# Mutating a nanobody against an archaeal peptidase

The target was a peptidase, or possibly one domain of it, from an Archaeoglobi archaeon.

Target sequence: MLTLEIFYESFSEEILNSLKSSLEATYPLRVVFSENLIPPENARDAERNQYDAGILLRILERKRTKDFALWVVDSDIFITGMNFVFGVANYREAILSLYRLPSLEMISKEAIHEVGHLFGLDHCQNSCVMRFSNTFAEAMMKPKELCPECRKLLEELLKEI

The binder was a nanobody of 122 residues. Positions are numbered sequentially along each chain, without an antibody scheme.

Starting nanobody: QVQLQESGGGLVQAGGSLRLSCAVSGSDFIIYFMDWYRQAPGKQRELVASLSSNGIWEYADSVKGRFTITRDNAKNTVYLQMNSLKPEDTAVYYCHAEAFPPARPGLVYSYWGQGTQVTVSS

Modelled complex:
């Protein structure tokens, strides 16, 4: 059973337990809570008042001790070329910002999306949680679930993990 | 996608210097980190030097003060200047990048070069 570590900027039992439940219901994975981790000043862009998520990913990579890591931050994040992002992922690490996500449902949808990337799922063109979203409205309109095509692809990718 | 090509390796006497180059090519991308790793026979691959997109740098303790990582944006090339070389610096040196292609927002990828051999004789 693969393990995902959650690192967090702020401890919220409600948010962390909702993430654990949603991720374990969606993926064949065990979620554990690791430690408090504050985004460092050297990753902050002061003019934007946002953190560079690419730099946060490198920090998380050095902290990860299990198969995957998700860093849940309160602060707003961006990646170069975009005004903001809800989250970002590389092969084994993901960042999720709560800053623009006002409900547990929206937080869960974005977490499921980012963790899908860790399993190897790409952006999907169907009505699917893996659909790329540029705006709050797009993120709100997409479903919380993997579509049948992405669920089948996940099953194939799991044979390789 | 990002493609990395190392050059500048070779045989050098202890106390000598080499400059490794990593030419970065490929389609549209934004590089967050450029790194040099090395792997000696029978050893694990280890980080030697790292340079972030905002200028933060890091060096392995074993090379501090001797090696310098730099980037030339005009040539799209990353360098590792290696001075005061020791036999224990003998390894294959790999260029590595973490990069974001703007066409795939929110996905950062890891890219590796094929490596260049550095051999330091006593």
């Amino acid at each position: 059973m693969l393990t995902l570590e959650i690192f967090y900027e702020s401890f919220s039992e409600e948010i962390l337990n909702s993430l654990k439940s949603s991720l374990e219901a969606t993926y064949p994975l065990r979620v554990v809570f690791s430690e408090n981790l504050i985004p460092p000043e050297n990753a902050r862009d002061a003019e934007r008042n946002q953190y560079d998520a690419g730099i946060l990913l490198r920090i998380l990579e050095r902290k990860r001790t299990k198969d995957f890591a998700l860093w849940v931050v309160d602060s707003d994040i961006f990646i170069t070329g975009m005004n903001f992002v809800f989250g970002v992922a590389n092969y084994r690490e993901a960042i999720l910002s709560l800053y623009r996500l006002p409900s547990l449902e929206m937080i869960s949808k974005e977490a499921i999306h980012e963790v899908g990337h860790l399993f190897g799922l790409d952006h999907c063109q169907n009505s699917c949680v893996m659909r790329f979203s540029n705006t709050f409205a797009e993120a709100m309109m997409k479903p919380k679930e993997l579509c049948p095509e992405c669920r089948k692809l996940l099953e194939e990718l799991l044979k390789e993990i | 996608q990002v493609q990395l090509q190392e050059s500048g390796g070779g045989l050098v006497q202890a106390g000598g210097s080499l400059r490794l180059s990593c030419a970065v090519s490929g389609s549209d991308f934004i590089i967050y980190f450029m790194d040099w790793y090395r792997q000696a026979p029978g050893k694990q691959r280890e980080l030697v030097a790292s340079l972030s997109s905002n200028g933060i740098w890091e060096y392995a303790d074993s090379v501090k003060g001797r090696f310098t990582i730099t980037r030339d944006n005009a040539k799209n090339t990353v360098y590792l200047q290696m001075n005061s070389l020791k036999p224990e610096d003998t390894a294959v040196y790999y260029c590595h990048a973490e990069a974001f292609p703007p066409a795939r927002p929110g996905l950062v990828y890891s890219y590796w070069g094929q490596g260049t051999q550095v051999t330091v004789s006593s």

The site on the target included a helix bearing Ile55, Arg58 and Arg62, a loop containing Ile79 and Thr80, and a strand running through Ala89. Beside the strand lay His113, Glu114, His117, His123 and Phe132. The nanobody's first binding loop, CDR1, met the helix and the Thr80 loop, CDR2 faced the arginines, and CDR3 ran along the strand.

All structures and outcomes here are a model's predictions of binding, computed rather than measured. Each round mutated the current lead, the best design up to that point, and was judged against it.

## Round 1: Y32H, I56Y, R104G and L107G

Together, Y32H, I56Y, R104G and L107G gave a poorer predicted binder. In the starting nanobody, Tyr32 lay against target Asp52, Gly54 and Ile79 and hydrogen-bonded to the Thr80 backbone. Ile56 touched target Asn42, Arg104 formed a salt bridge with target Asp122, and Leu107 rested on target His117.

The variant could not be placed reliably. The glycines removed side chains and may have loosened CDR3, but no single mutation could be blamed.

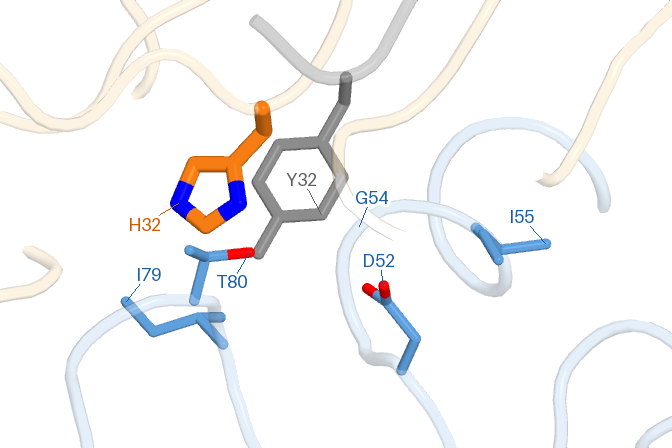
Y32H near target Asp52, Ile79 and Thr80, with the old side chain in gray, the new one in orange and target residues in blue. Each close-up shows one of several predicted models, with close polar atoms joined by dashes; some don't hold up in repeat predictions, and the text doesn't count them.

## Round 2: G106S

With G106S, the nanobody was less likely to bind, by the model. Gly106 in CDR3 had made a backbone hydrogen bond with the backbone of target Ala89. Serine can make the same bond in principle, but its variant had no dependable pose, so the contacts left the loss unexplained.

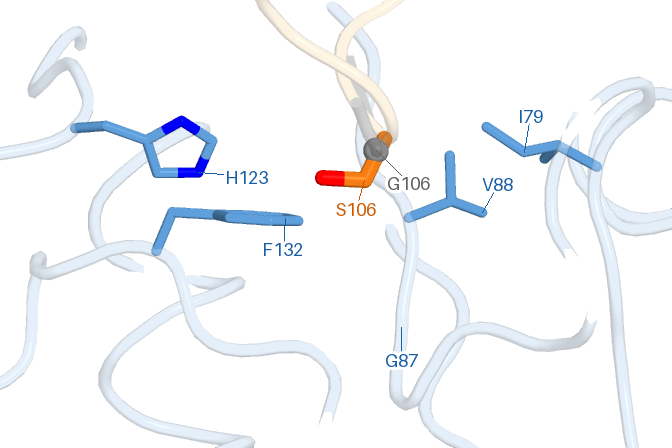
G106S beside target Gly87, Val88, His123 and Phe132.

## Round 3: I30V, S50R, I56L and F100Y

The combination of I30V, S50R, I56L and F100Y ranked worse. Binder Ile30, Ile56 and Phe100 had touched target Thr80, Asn42 and Ile79, respectively, while Ser50 hydrogen-bonded to target Arg58. The new arrangement was uncertain. An arginine facing Arg58 could bring both crowding and charge repulsion, although the more conservative mutations may also have contributed.

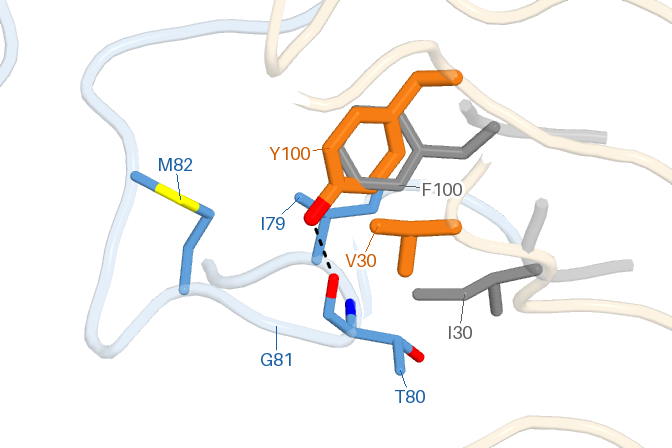
F100Y and I30V with target Ile79, Thr80, Gly81 and Met82.

## Round 4: G106D

G106D ranked about level with the starting design, which remained the current lead. Asp106 preserved the backbone bond to target Ala89, added hydrogen bonds to His113 and His123, and pressed against Phe132. Elsewhere, binder Ile56 reached target Ile55, and binder Arg104 met target His123.

The new carboxylate also sat near the negative charge of target Glu114. That repulsion, or the cost of stripping water from a charged group, may have offset the added bonds.

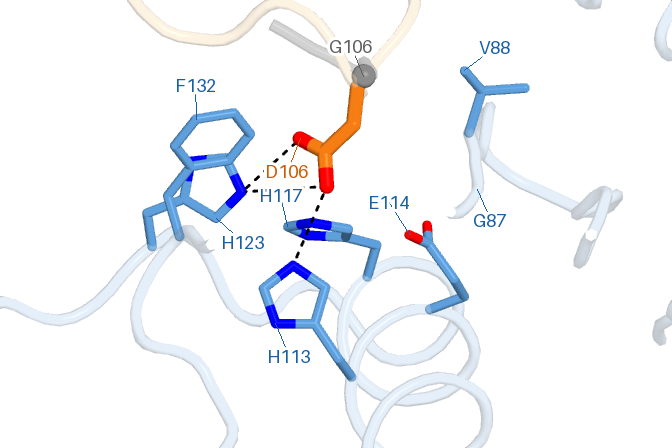
G106D among target His113, Glu114, His117, His123 and Phe132.

## Round 5: P105Q

P105Q made the nanobody a poorer predicted binder. Pro105 had nestled against target Met82 and Phe132, and the model found no convincing placement for the variant. Proline offers a compact nonpolar ring and restricts the backbone, so a flexible, polar glutamine probably sacrificed packing, loop shape or both.

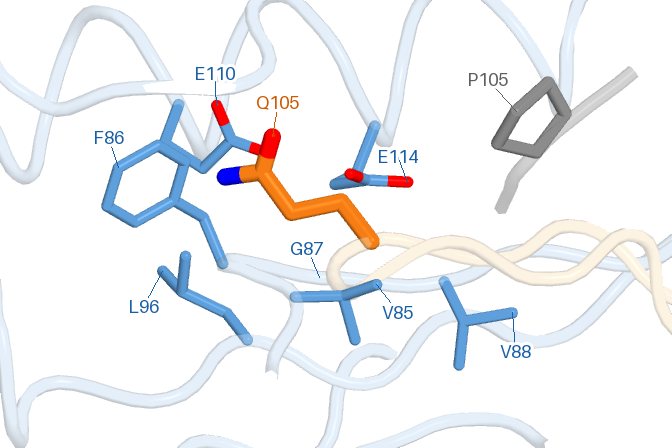
P105Q, overlaid on the earlier design's pose, with target Val85, Phe86, Gly87 and Glu114.

## Round 6: S50Q

The S50Q variant was far less likely to bind, by the model. The small hydroxyl of Ser50 had hydrogen-bonded to target Arg58, which also formed salt bridges with binder Asp35 and Glu98. No trustworthy pose emerged for the variant. Glutamine can accept hydrogen bonds too, but it may have been too long for this network, as arginine may have been in round 3.

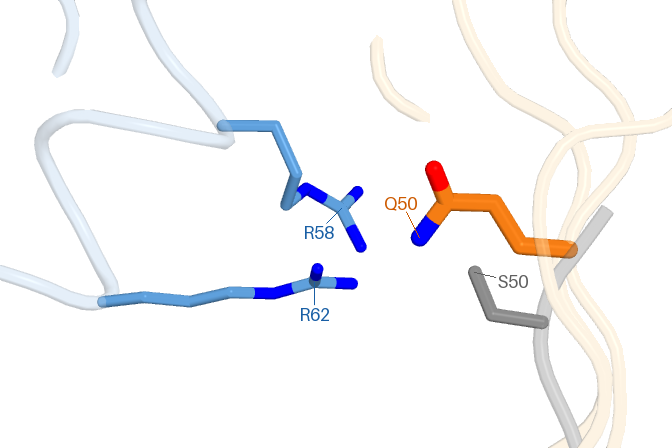
S50Q with target Arg58 and Arg62.

## Round 7: S110W

S110W ranked better and became the current lead. Ser110 in CDR3 had made no lasting contact with the target. Trp110 lay against target Asn90 and Tyr91 and made a backbone hydrogen bond to Tyr91, while binder Asn54 gained contact with target Ile55. The broad indole ring apparently reached surface that serine could not, extending the interface from a previously unused position.

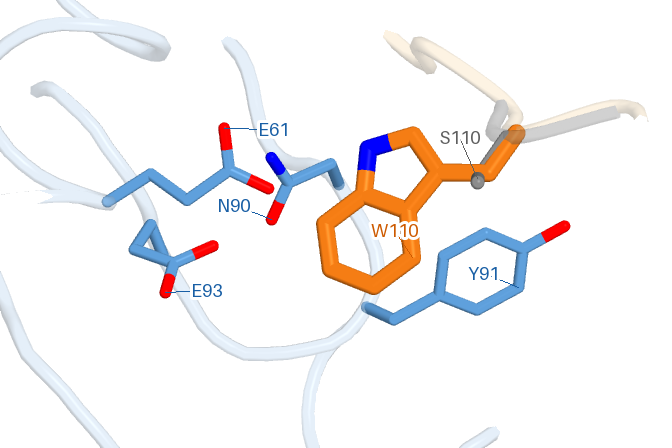
S110W beside target Glu61, Asn90, Tyr91 and Glu93.

## Round 8: Y32E

Adding Y32E produced a poorer predicted binder. Glu32 kept the hydrogen bonds to target Thr80 and the contact with Ile79, but gave up the tyrosine's packing against Asp52 and Gly54 and put a negative charge near Asp52.

Binder Phe33, Ser53 and Arg104 picked up contacts, whereas Asn54 and Ile56 let go of target Asn42, and Asn54 also left target Ile55. In this setting, repulsion and lost packing plausibly outweighed the gains.

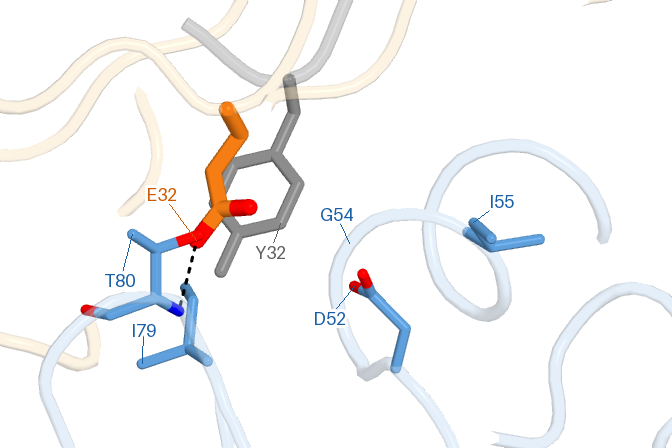
Y32E with target Asp52, Gly54, Ile79 and Thr80.

## Round 9: Y32F, S53D, F100L and R104K

A variant carrying Y32F, S53D, F100L and R104K ranked worse. Phe32 still touched target Gly54 and Ile79 but, lacking a hydroxyl, lost the hydrogen bonds to Thr80. Binder Asp53 brought a like charge near target Asp52, Leu100 only grazed target Ile79, and Lys104 did not sustain the salt bridge to target Asp122. Binder Trp110 also slipped off target Asn90. Even mostly conservative mutations thus eroded the interface, though their separate costs were unknown.

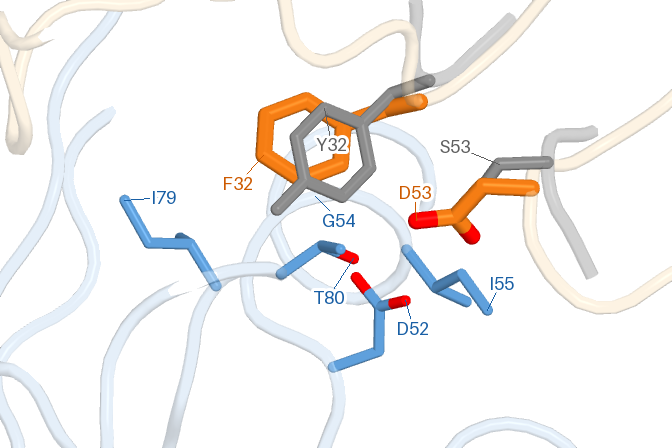
Y32F and S53D near target Asp52, Gly54, Ile79 and Thr80.

## Round 10: G106D

Made in the lead containing Trp110, G106D left the nanobody less likely to bind, by the model. Asp106 retained glycine's backbone bond to target Ala89, hydrogen-bonded to His113, His117 and His123, and touched Phe132, again close to Glu114. Binder Arg104 gained contact with target His123. These contacts did not explain why the outcome differed from round 4, and added hydrogen bonds were evidently no guarantee of improvement.

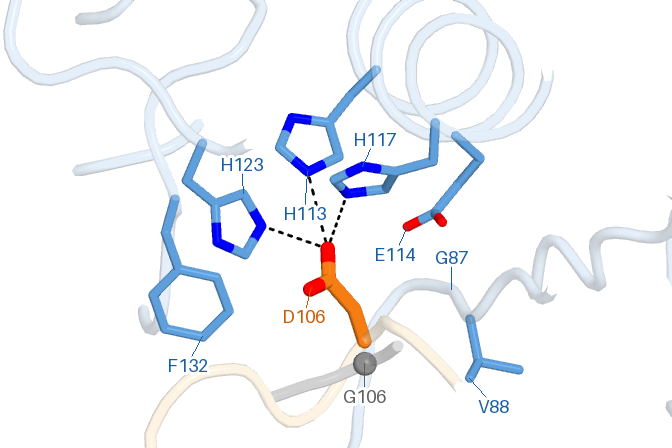
G106D with target His113, Glu114, His117, His123 and Phe132.

## Round 11: Y32E, W57F, G106D and L107R

Combining Y32E, W57F, G106D and L107R gave a better predicted binder, and all four were carried forward with S110W. Glu32 remained near target Asp52 but, like tyrosine, touched Gly54 and Ile79 and bonded to Thr80. Asp106 made the same contacts as in round 10. Arg107 lay against target His117 as leucine had, and neither residue at binder position 57 held a stable contact.

Binder Ser53 and Phe100 gained contacts with target Thr80, and Phe33 with target Gly54, while Asn54 and Ile56 lost theirs as in round 8.

Y32E and G106D had each ranked worse alone on this same lead. The improvement therefore depended on W57F, L107R or an interplay among the mutations, possibilities this round could not separate.

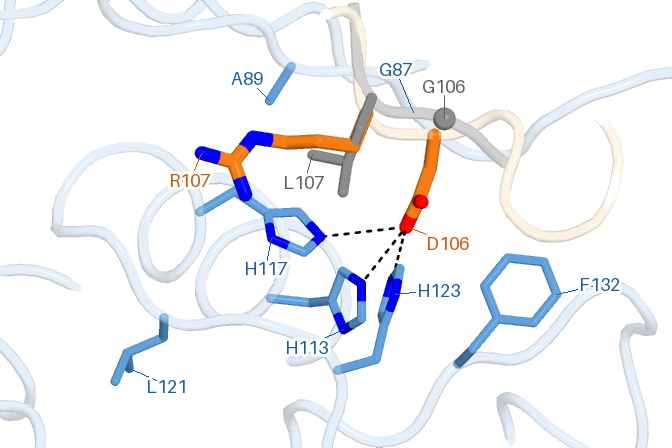
G106D and L107R near target Ala89, His113, His117, His123 and Phe132.

## Round 12: D106Y

D106Y ranked far worse than the new lead. Tyr106 kept the backbone bond to target Ala89 and lay against Met82, Val85 and Phe132, but the hydrogen bonds to the histidines disappeared. Among other shifts, binder Arg104 traded target His123 for a salt bridge with Asp122, and binder Glu32 lost a hydrogen bond to target Thr80. Nonpolar packing apparently could not replace the aspartate's polar bonds in this lead.

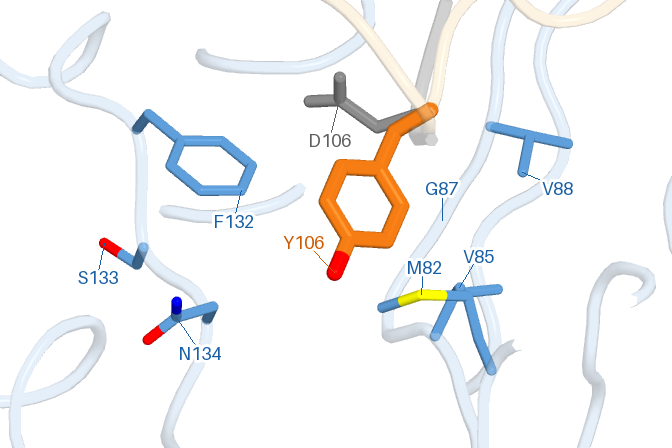
D106Y beside target Met82, Val85 and Phe132.

## Round 13: R104F

The model judged R104F more likely to bind, and the mutation joined the current lead. Arg104, originally paired with target Asp122, was by now only resting against His123. Phe104 contacted both target His123 and Phe132. With the salt bridge already gone, an aromatic ring probably suited these neighboring rings better than a flexible, charged chain did.

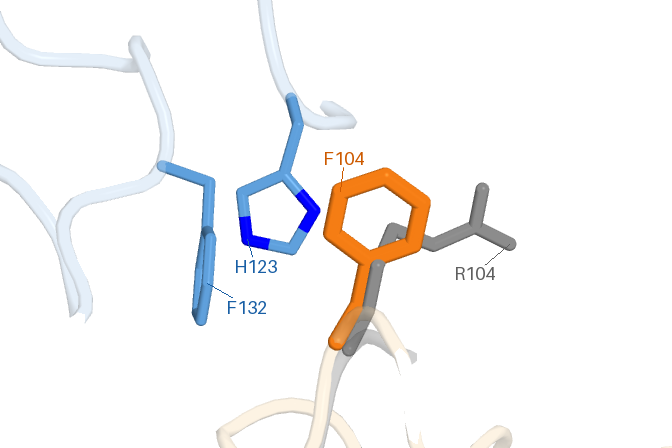
R104F with target His123 and Phe132.

## Round 14: S52T

S52T yielded a better predicted binder and was kept. Neither serine nor threonine at this CDR2 position made persistent contact with the target. Binder Phe57 gained packing against target Ile55, while binder Ser53 and Phe100 lost their contacts with target Thr80. The added methyl group may have adjusted the shape of CDR2, but the contacts offered no direct explanation.

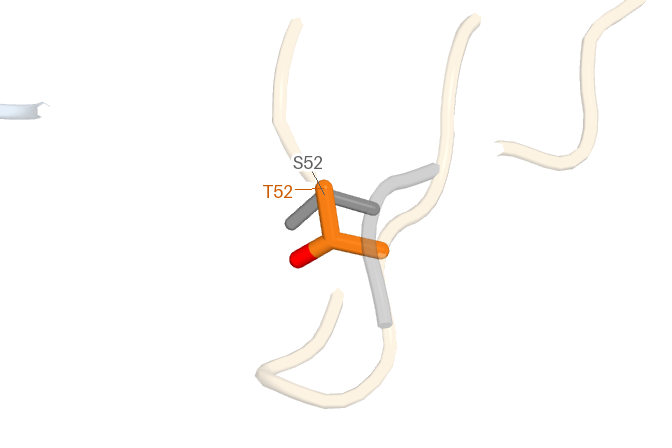
S52T in the nanobody, with no target residue near enough to be drawn.

## Round 15: D106T

D106T made a far poorer predicted binder and was discarded. Thr106 kept the bonds to target Ala89 and His123 and the contact with Phe132, but no longer bonded to His113 or His117. Binder Glu32 lost its hold on target Ile79 and the Thr80 backbone, and binder Pro105 left target Val85, although Phe100 regained target Thr80. Removing the charge near target Glu114 did not compensate, suggesting that this lead relied on a carboxylate spanning the histidines.

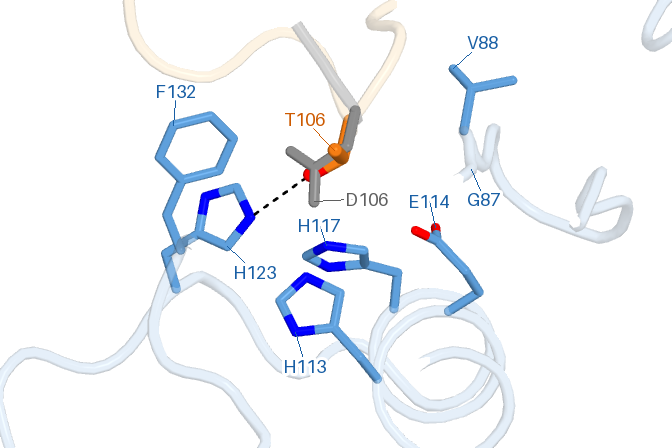
D106T among target His113, Glu114, His117, His123 and Phe132.

## The resulting design

The best design overall came from round 14 and carried Y32E, S52T, W57F, R104F, G106D, L107R and S110W. It ranked far better than the starting nanobody, and its interface was predicted with confidence.

Final sequence: QVQLQESGGGLVQAGGSLRLSCAVSGSDFIIEFMDWYRQAPGKQRELVASLTSNGIFEYADSVKGRFTITRDNAKNTVYLQMNSLKPEDTAVYYCHAEAFPPAFPDRVYWYWGQGTQVTVSS

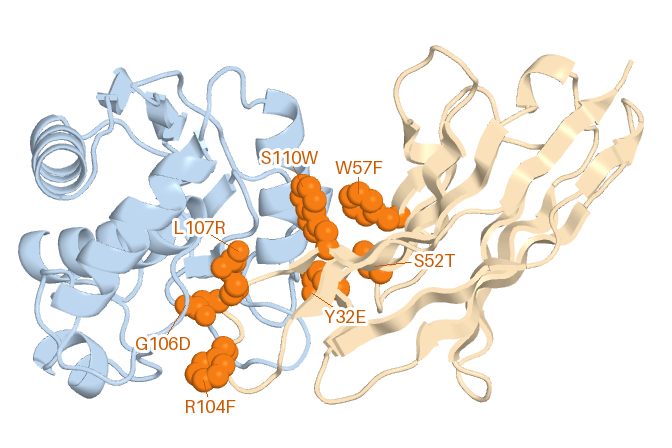
The final complex, with the target in pale blue, the nanobody in pale orange and side chains that differ from the start as orange spheres.

## What this target wants from a binder

The predictions favored a CDR3 whose backbone paired with target Ala89 through positions 106 and 108, flanked by ring-shaped side chains. Binder Phe100 covered target Ile79, Phe104 and Pro105 gathered around target Phe132, and Trp110 reached target Asn90 and Tyr91. The aromatic residues at 104 and 110 each helped as single mutations, as did threonine at 52, apparently indirectly.

Along the target helix, the favored designs met Arg58 with binder Phe33, acidic Asp35 and Glu98, and a small Ser50, and met Arg62 with binder Glu58. At binder position 32, every lead had a side chain able to hydrogen-bond with target Thr80.

Context mattered at binder positions 32 and 106, where acidic residues entered the lead only in combination with Phe57 and Arg107. Once Asp106 was established against the target histidines, the predictions strongly disfavored exchanging it for tyrosine or threonine. They also argued against glutamine at 50 or 105, serine in place of Gly106, and assuming that a mutation will behave alike in different leads.